The target was a MucBP domain-containing protein.

Target sequence: MIVSASTGGAKNLQQFEIMSFDFNQAATVNVKYVDTKGNQIAQGEVTYPNGANVNGTYTTGQLEIPNYKFVRMDDGTATGAKSLPATGTLTKAGDNGTVIYVYT

Starting nanobody, numbered sequentially along the chain: QVQLVESGGGLVQAGGSLTLSCVASGRTDSIHSMGWFRQAPGKEREFVAAIRWRGSSRNYADSVKGRFTISRDDAKNTVYLQMNSLKPEETAVYYCAASTYRYLALYPHLYDYWGQGTQVTVSS

Modelled complex:
Amino acid sequence: MIVSASTGGAKNLQQFEIMSFDFNQAATVNVKYVDTKGNQIAQGEVTYPNGANVNGTYTTGQLEIPNYKFVRMDDGTATGAKSLPATGTLTKAGDNGTVIYVYT
Amino acid sequence: QVQLVESGGGLVQAGGSLTLSCVASGRTDSIHSMGWFRQAPGKEREFVAAIRWRGSSRNYADSVKGRFTISRDDAKNTVYLQMNSLKPEETAVYYCAASTYRYLALYPHLYDYWGQGTQVTVSS
């Protein structure tokens, strides 16, 4: 394994990582699980299979919540906001929006 | 299979602080999250705060955000509720609860185990 074979190589990798960090800015989404009136029922987690960065992927999942049935991703009628897709790409630095599961 | 025992309740003046504790025993490996609920006389039990049993996620009722902090001590199987700037309307029996559902739940029917409750009285 030659990962640490050269000081020059290590310095170049460190400089590249610094420059890459500038281009691979942190990015996130939020997830909400609400009833049809927008009241939160549960708090789930967002998964970032290849890191929470611009051009990365986010995933969320539907939850099994006793006495509630999943109805739709919010179109604005429950919370006032249109949901992101359940999974997708982080397209900008910072907050990319919210995935919203609506239950009845 | 899980026993929860609350302590730390009592009388406190408005604006004061109080720390509640909840010790879990038994099959604690089955717990995903712990929560605090409260019930004032004649009212339904309401959500206060929740925490992942072995994780960092937390959630608070809007009415207590910024004043209450939920935390835990993994070595003691204990969850805490630090209550600051207490108001008279927060007088209630406070209950510790545990859920086996793999999310933080905000409603009582989603909690499988319950403590006996501890009385908190906030005087004017």

All structures and changes in binding described here were predicted by computation, and none was measured.

## Design 1: R58P and L106I

The binder's R58, in CDR2, made a backbone hydrogen bond to target Q43, while its L106, in CDR3, lay against target Q40, I41 and A42 and paired backbones with I41. With R58P and L106I introduced, binding was predicted to weaken greatly. The variant could not be placed reliably on the target. Proline may have distorted CDR2, or the branched isoleucine may have disturbed the pairing, but the effects could not be separated.

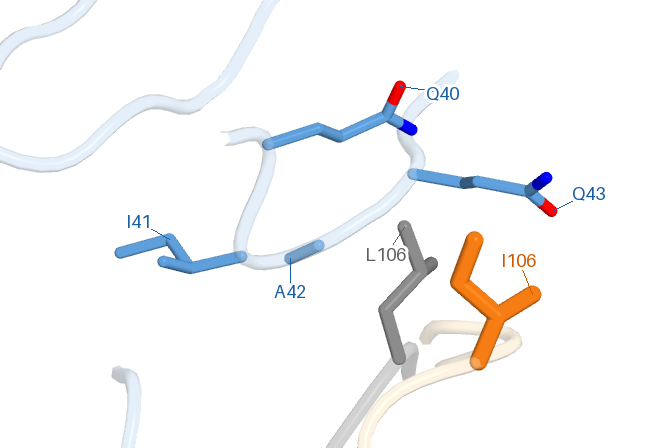
L106I beside target Q40 to Q43, with the old side chain in gray, the new one in orange and target residues in blue. The close-ups each come from a single predicted structure, whose polar contacts are dashed; some don't hold up in repeat predictions, and the text doesn't count them.

## Design 2: S57Y

S57, in CDR2, only grazed target Q43 and E45. When S57Y was applied to the binder, predicted binding went down. The tyrosine rested against E45, so added contact was not enough; a bulky ring may be a poor neighbour for a carboxylate that favors polar partners.

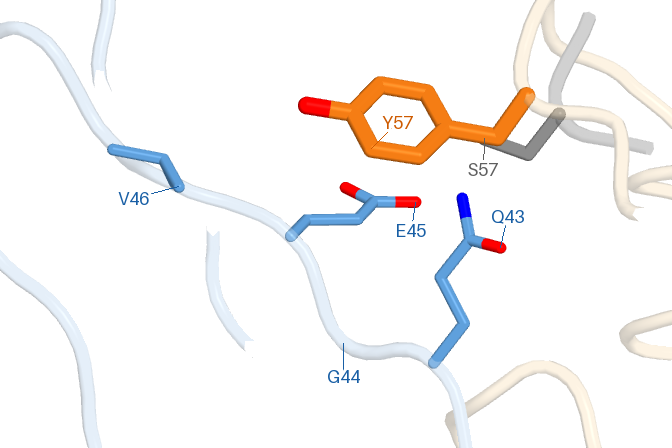
S57Y beside target Q43 to V46.

## Design 3: Y103R

Y103, in CDR3, nestled against target A42, L63 and I65 and hydrogen-bonded to the backbone of E64. Introducing Y103R sharply lowered the modelled affinity. No dependable complex emerged, probably because a charged, flexible arginine could not replace an aromatic ring on this nonpolar patch.

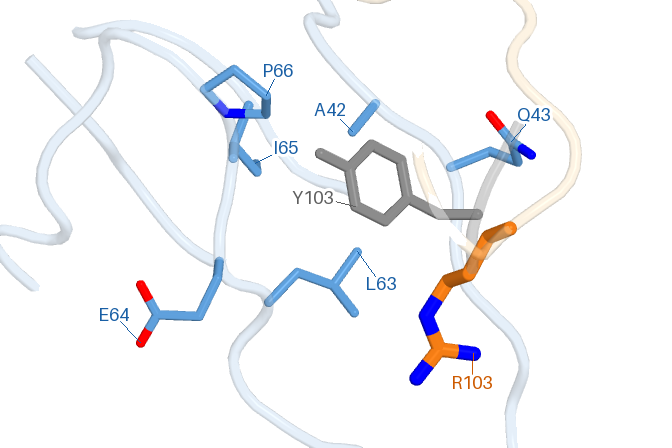
Y103R with target A42, Q43 and L63 to P66.

## Design 4: L106P and L110F

In CDR3, L106 covered target Q40 to A42, and L110 touched target I65 and P66. Compared with the incumbent, still the starting nanobody, L106P with L110F was predicted to reduce affinity severely. The binding geometry was uncertain. Proline lacks an amide hydrogen and plausibly broke the backbone pairing with I41, although crowding by phenylalanine could also have contributed.

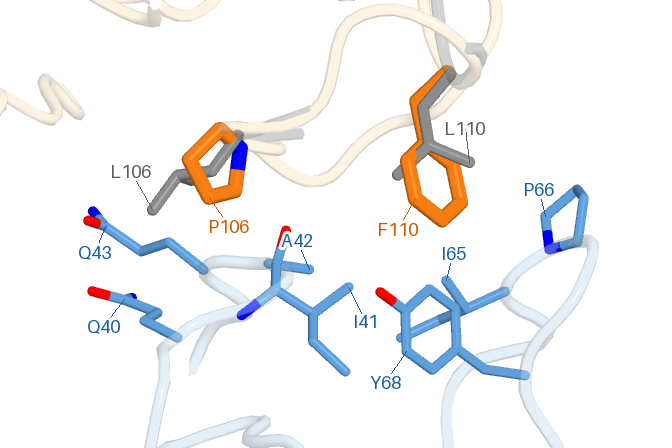
L106P and L110F laid onto the earlier design's pose, near target Q40 to Q43, I65 and P66.

## Design 5: H32Y and W53R

Neither H32 in CDR1 nor W53 in CDR2 had a lasting contact with the target. With H32Y and W53R introduced, binding was expected to improve, and this design became the incumbent. Y32 hydrogen-bonded to target E45, as did the unchanged binder residue S57, while R53 found no stable partner. Richer bonding around E45, which formed a salt bridge with binder R52, may explain the gain, though neither swap was tested alone.

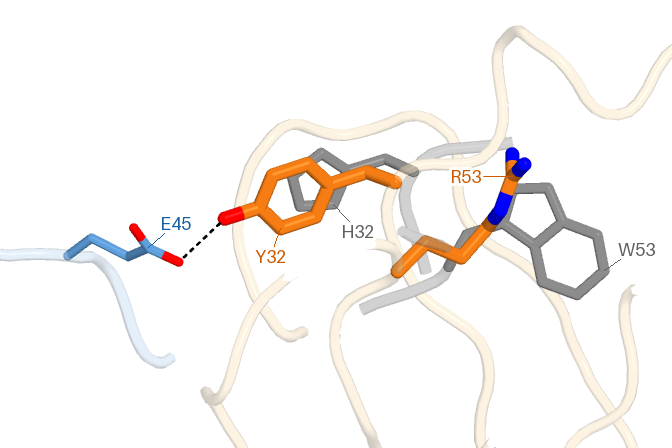
H32Y and W53R with target E45.

## Design 6: L104P and L110P

L104, in CDR3, leaned on target Q43 and paired backbones with it, while L110 met target I65 and P66. When L104P and L110P were applied, computed binding fell steeply. The binder had no well-defined position, suggesting that the prolines disrupted the pairing or the shape of the loop.

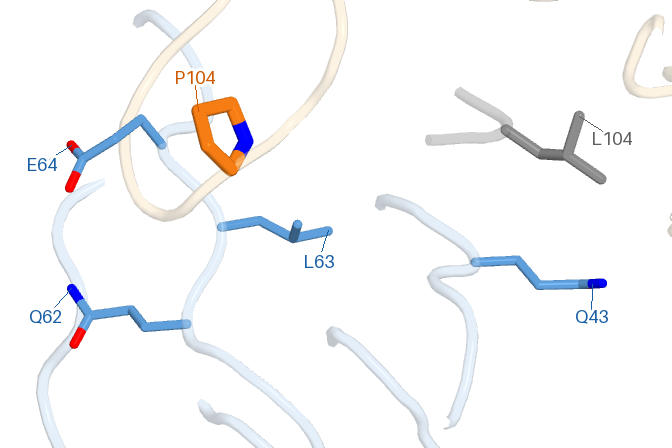
L104P laid onto the earlier design's pose, near target Q43 and Q62 to E64.

## Design 7: L106F and Y107S

The CDR3 neighbours L106 and Y107 both touched target I41, with L106 also bonding to its backbone. Introducing L106F and Y107S lowered the predicted affinity. F106 spread across target Q40 to Q43 but lost the backbone bond, S107 made no persistent contact, and binder R58 lost its bond to Q43. The larger ring may have displaced the backbone, while serine was probably too short to reach I41.

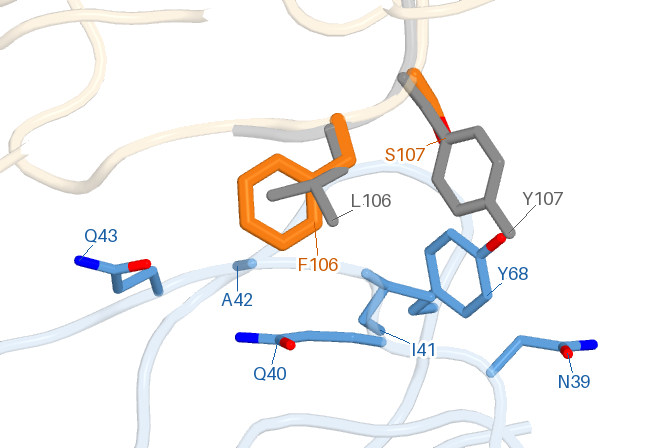
L106F and Y107S with target N39 to Q43 and Y68.

## Design 8: Y107R and H109E

In CDR3, Y107 rested on target I41, while H109 touched target N67 and hydrogen-bonded to the backbone of P66. Compared with the incumbent, Y107R with H109E was predicted to enhance affinity, and both swaps were carried forward. R107 kept the I41 contact, presumably through its aliphatic stem, and E109 traded the histidine's contacts for a hydrogen bond to target Y68. A carboxylate is a good acceptor for a tyrosine hydroxyl, which may account for part of the joint gain.

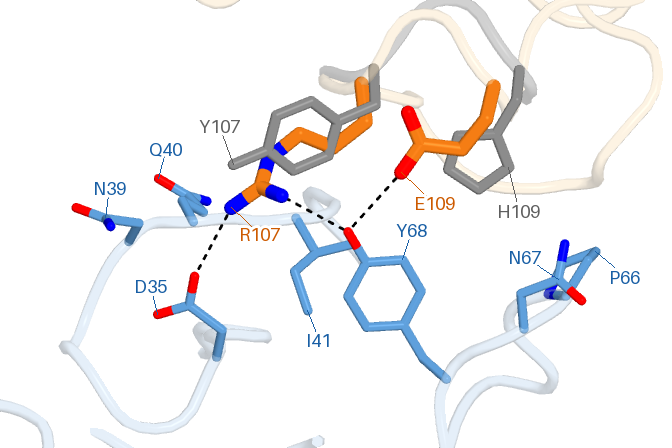
Y107R and H109E with target D35, I41 and P66 to Y68.

## Design 9: N59F

N59, in CDR2, hydrogen-bonded to target Q43. With N59F introduced, binding was predicted to stay about the same, and the incumbent was retained. Phenylalanine lay against Q43, so the new surface contact may have offset the lost bond.

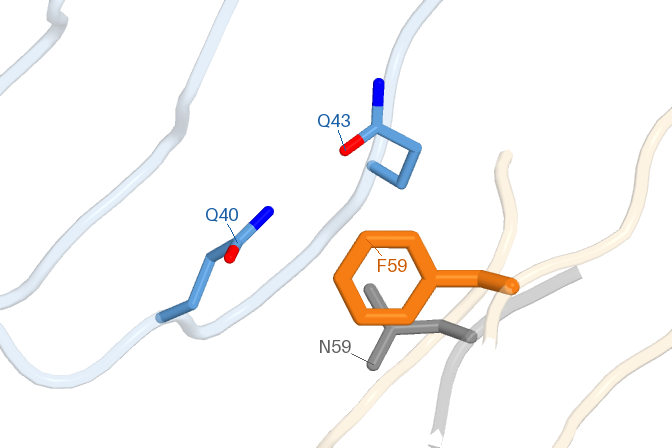
N59F with target Q40 and Q43.

## Design 10: L106Y and R107Y

Binder L106 spanned target Q40 to A42, and R107 beside it touched I41. When L106Y and R107Y were applied, modelled binding dropped markedly. Y106 kept the leucine's contacts and added hydrogen bonds to target Q40 and Q43. Y107 reached both I41 and target Y68, while binder E109 lost its bond to Y68. That loss may have mattered, but the contacts hardly explain so large a decline.

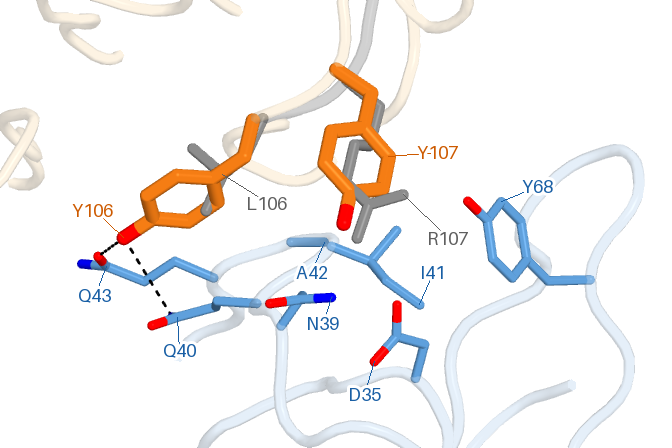
L106Y and R107Y with target N39 to Q43 and Y68.

## Design 11: R58Y and L106P

Binder R58 and L106 made backbone hydrogen bonds to target Q43 and I41, respectively. Introducing R58Y and L106P greatly lowered the expected affinity. No reliable binding arrangement was found. The resemblance to design 4 pointed to proline at 106 as a likely cause, although it was again accompanied by another swap.

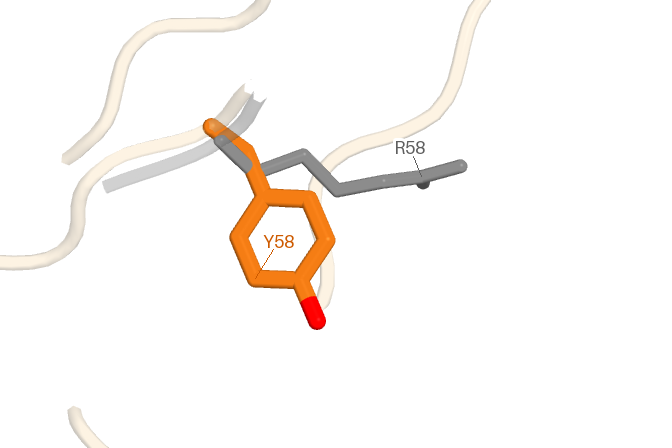
R58Y laid onto the earlier design's pose, with no target residue near enough to be drawn.

## Design 12: Y101H and L104E

In CDR3, Y101 sat against target P66, and L104 met target Q43 through both side chain and backbone. Compared with the incumbent, Y101H with L104E was predicted to reduce affinity substantially. H101 still touched P66, but E104 kept only the backbone bond. Binder R52 gained contact with target E45, whereas S57 and Y103 lost their hydrogen bonds to the target. Placing a negative charge near target E64 may have unsettled the interface, though histidine could share the responsibility.

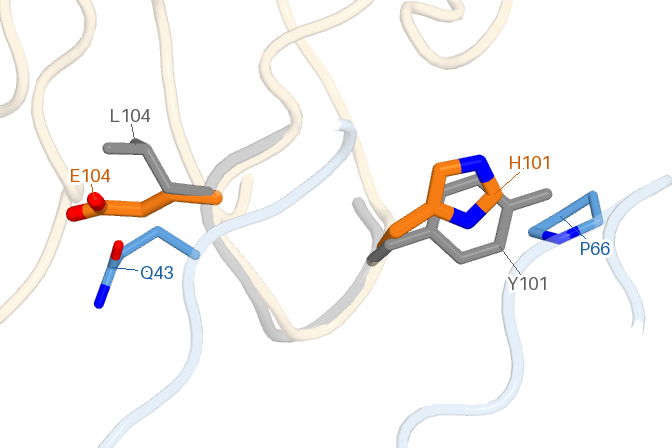
Y101H and L104E with target Q43 and P66.

## Design 13: Y32V and R107Y

In the incumbent, Y32 now only brushed target E45, and R107 lay against target I41. With Y32V and R107Y introduced, binding was predicted to weaken greatly. V32 had no consistent contact, while Y107 touched target Q40, I41 and Y68. As in design 10, restoring this tyrosine accompanied a large loss despite broader contact. Arginine may suit the site better, but the removal of Y32 could also have mattered.

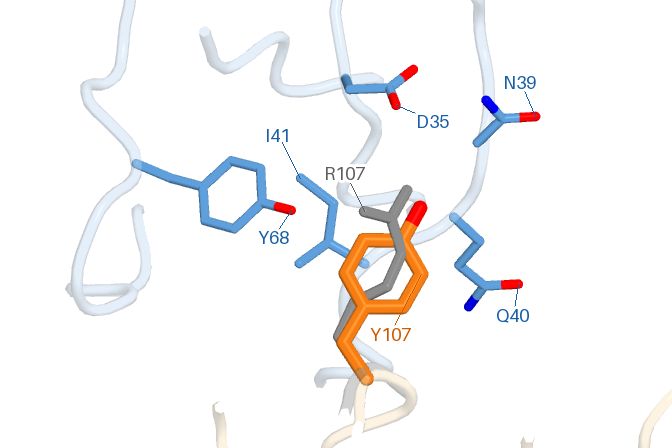
R107Y with target D35, N39 to I41 and Y68.

## Design 14: Y101A

The ring of binder Y101 rested on target P66. When Y101A was applied, computed binding stayed essentially flat, and the swap was not kept. Alanine no longer held P66, and binder Y103 lost its bond to the backbone of target E64. The ring at 101 therefore seemed to offer little net benefit.

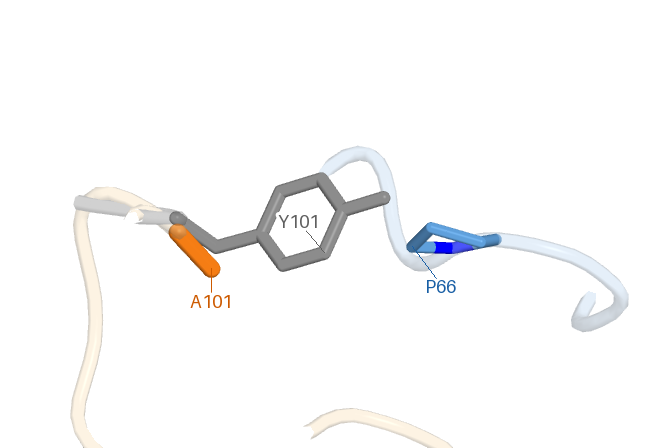
Y101A with target P66.

## Design 15: Y101L

The same CDR3 tyrosine, lying against target P66, was next exchanged for leucine. Introducing Y101L raised the predicted affinity, making this design the incumbent. L101 preserved the P66 contact, and binder Y103 now also pressed against target E64. A compact aliphatic side chain may fit the proline ring better while letting Y103 settle.

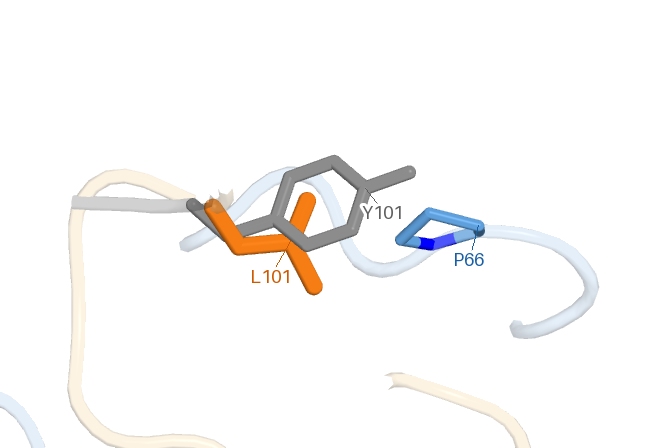
Y101L with target P66.

## Design 16: M34Y and N59F

M34, in CDR1, had no regular contact with the target, whereas binder N59 touched and hydrogen-bonded to target Q43. Compared with the incumbent, M34Y with N59F was predicted to roughly preserve affinity, and neither swap was adopted. Y34 remained uninvolved, and F59 lay against Q43 as the side chain of binder L104 lost touch with it. One nonpolar contact may simply have replaced another.

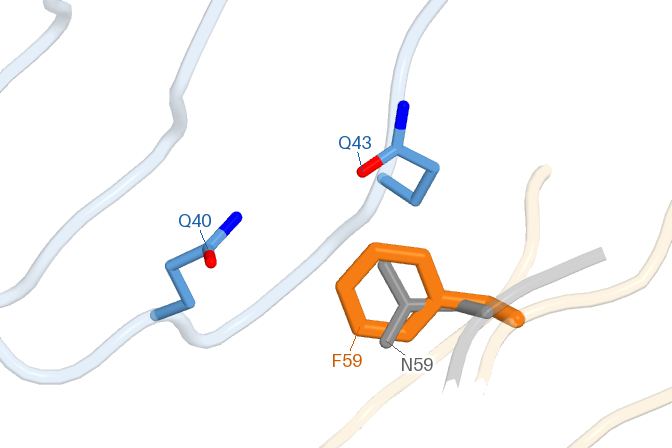
N59F with target Q40 and Q43.

## Design 17: L106G

Binder L106 covered target Q40 to A42 while pairing with the I41 backbone. With L106G introduced, binding was expected to weaken drastically. The complex could not be modelled with confidence. Glycine can still form backbone hydrogen bonds, so this lone swap suggested that the leucine side chain was needed to bury surface, restrain the loop, or both.

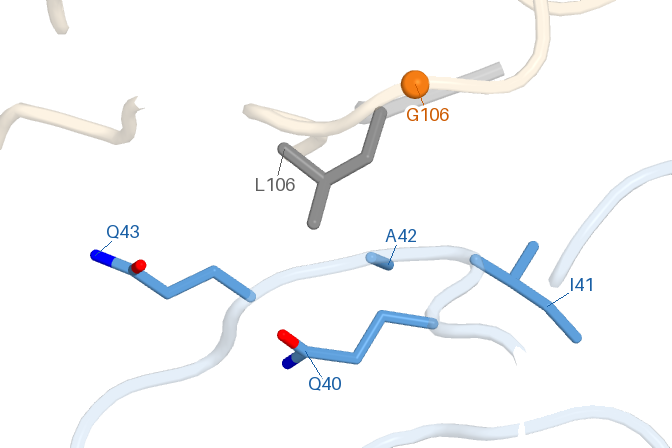
L106G laid onto the earlier design's pose, near target Q40 to Q43.

## Design 18: M34Y

M34 in CDR1, which did not engage the target, was then changed alone. When M34Y was applied, predicted binding stayed about level, and the incumbent stood. Tyrosine made no lasting contact either, consistent with a position outside the interface.

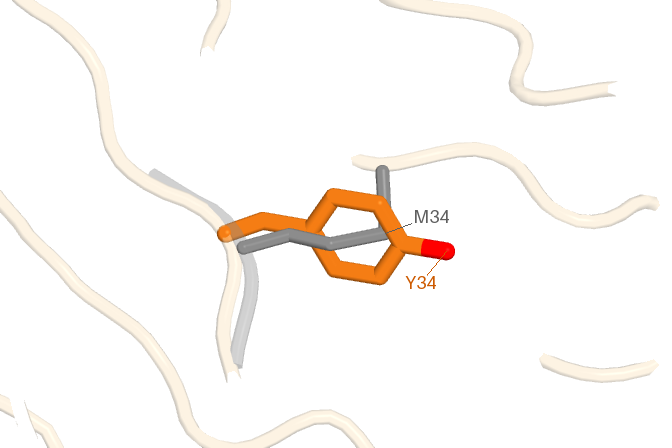
M34Y, with no target residue near enough to be drawn.

## Design 19: R58A and N59F

In CDR2, R58 and N59 both hydrogen-bonded to target Q43, the former through its backbone. Introducing R58A and N59F kept the modelled affinity about the same, and the incumbent was unchanged. A58 lost steady contact, and F59 again lay against Q43 while the side chain of binder L104 ceased to. The CDR2 bonds to Q43 thus appeared replaceable.

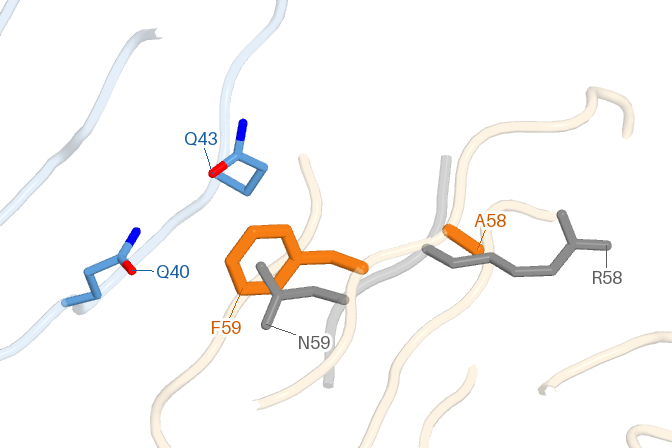
R58A and N59F with target Q40 and Q43.

## The final design and the target's preferences

The best binder overall was design 15, which carried H32Y, W53R, Y101L, Y107R and H109E. It was predicted to bind far better than the starting nanobody, and its interface was modelled with confidence.

Final sequence: QVQLVESGGGLVQAGGSLTLSCVASGRTDSIYSMGWFRQAPGKEREFVAAIRRRGSSRNYADSVKGRFTISRDDAKNTVYLQMNSLKPEETAVYYCAASTLRYLALRPELYDYWGQGTQVTVSS

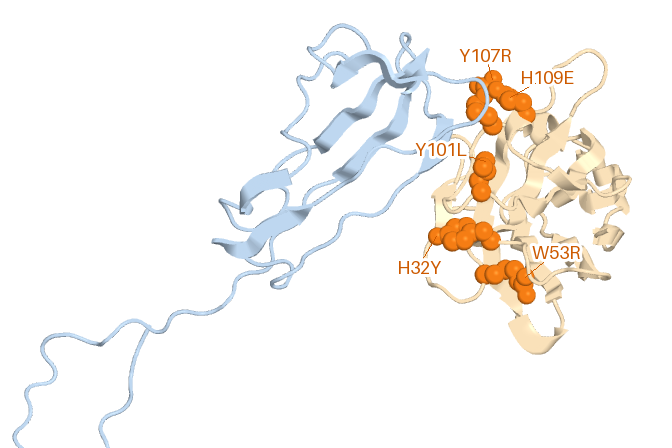
The final complex, with the target in pale blue, the binder in pale orange and side chains that differ from the start as orange spheres.

The predictions favored a binder whose CDR3 pairs with the target's I41 to Q43 strand through the backbones of L104 and L106, with leucine side chains covering that strand. On the neighbouring target surface, they favored an aromatic Y103 against A42 and L63 to I65, and leucines at 101 and 110 against P66. The clearest evidence came from single swaps, which supported tyrosine over arginine at 103, leucine over glycine at 106, and leucine over tyrosine or alanine at 101.

Around this core, the predictions favored polar partners: binder R52 and a small S57 for target E45, with Y32 nearby, and the combination of R107 against target I41 and E109 bonded to target Y68. The gains involving 32, 53, 107 and 109 came in pairs and could not be assigned to single residues. Binder positions 34, 58 and 59 tolerated tyrosine, alanine and phenylalanine, respectively, without benefit.

The predictions disfavored designs with proline in the contacting loops, charge at 103 or 104, glycine or an aromatic ring at 106, or tyrosine at 57 or restored at 107, although many of these swaps were seen only in combination. Added contact was a poor guide by itself, since several designs with larger rings touched more of the target and were still predicted to bind less well.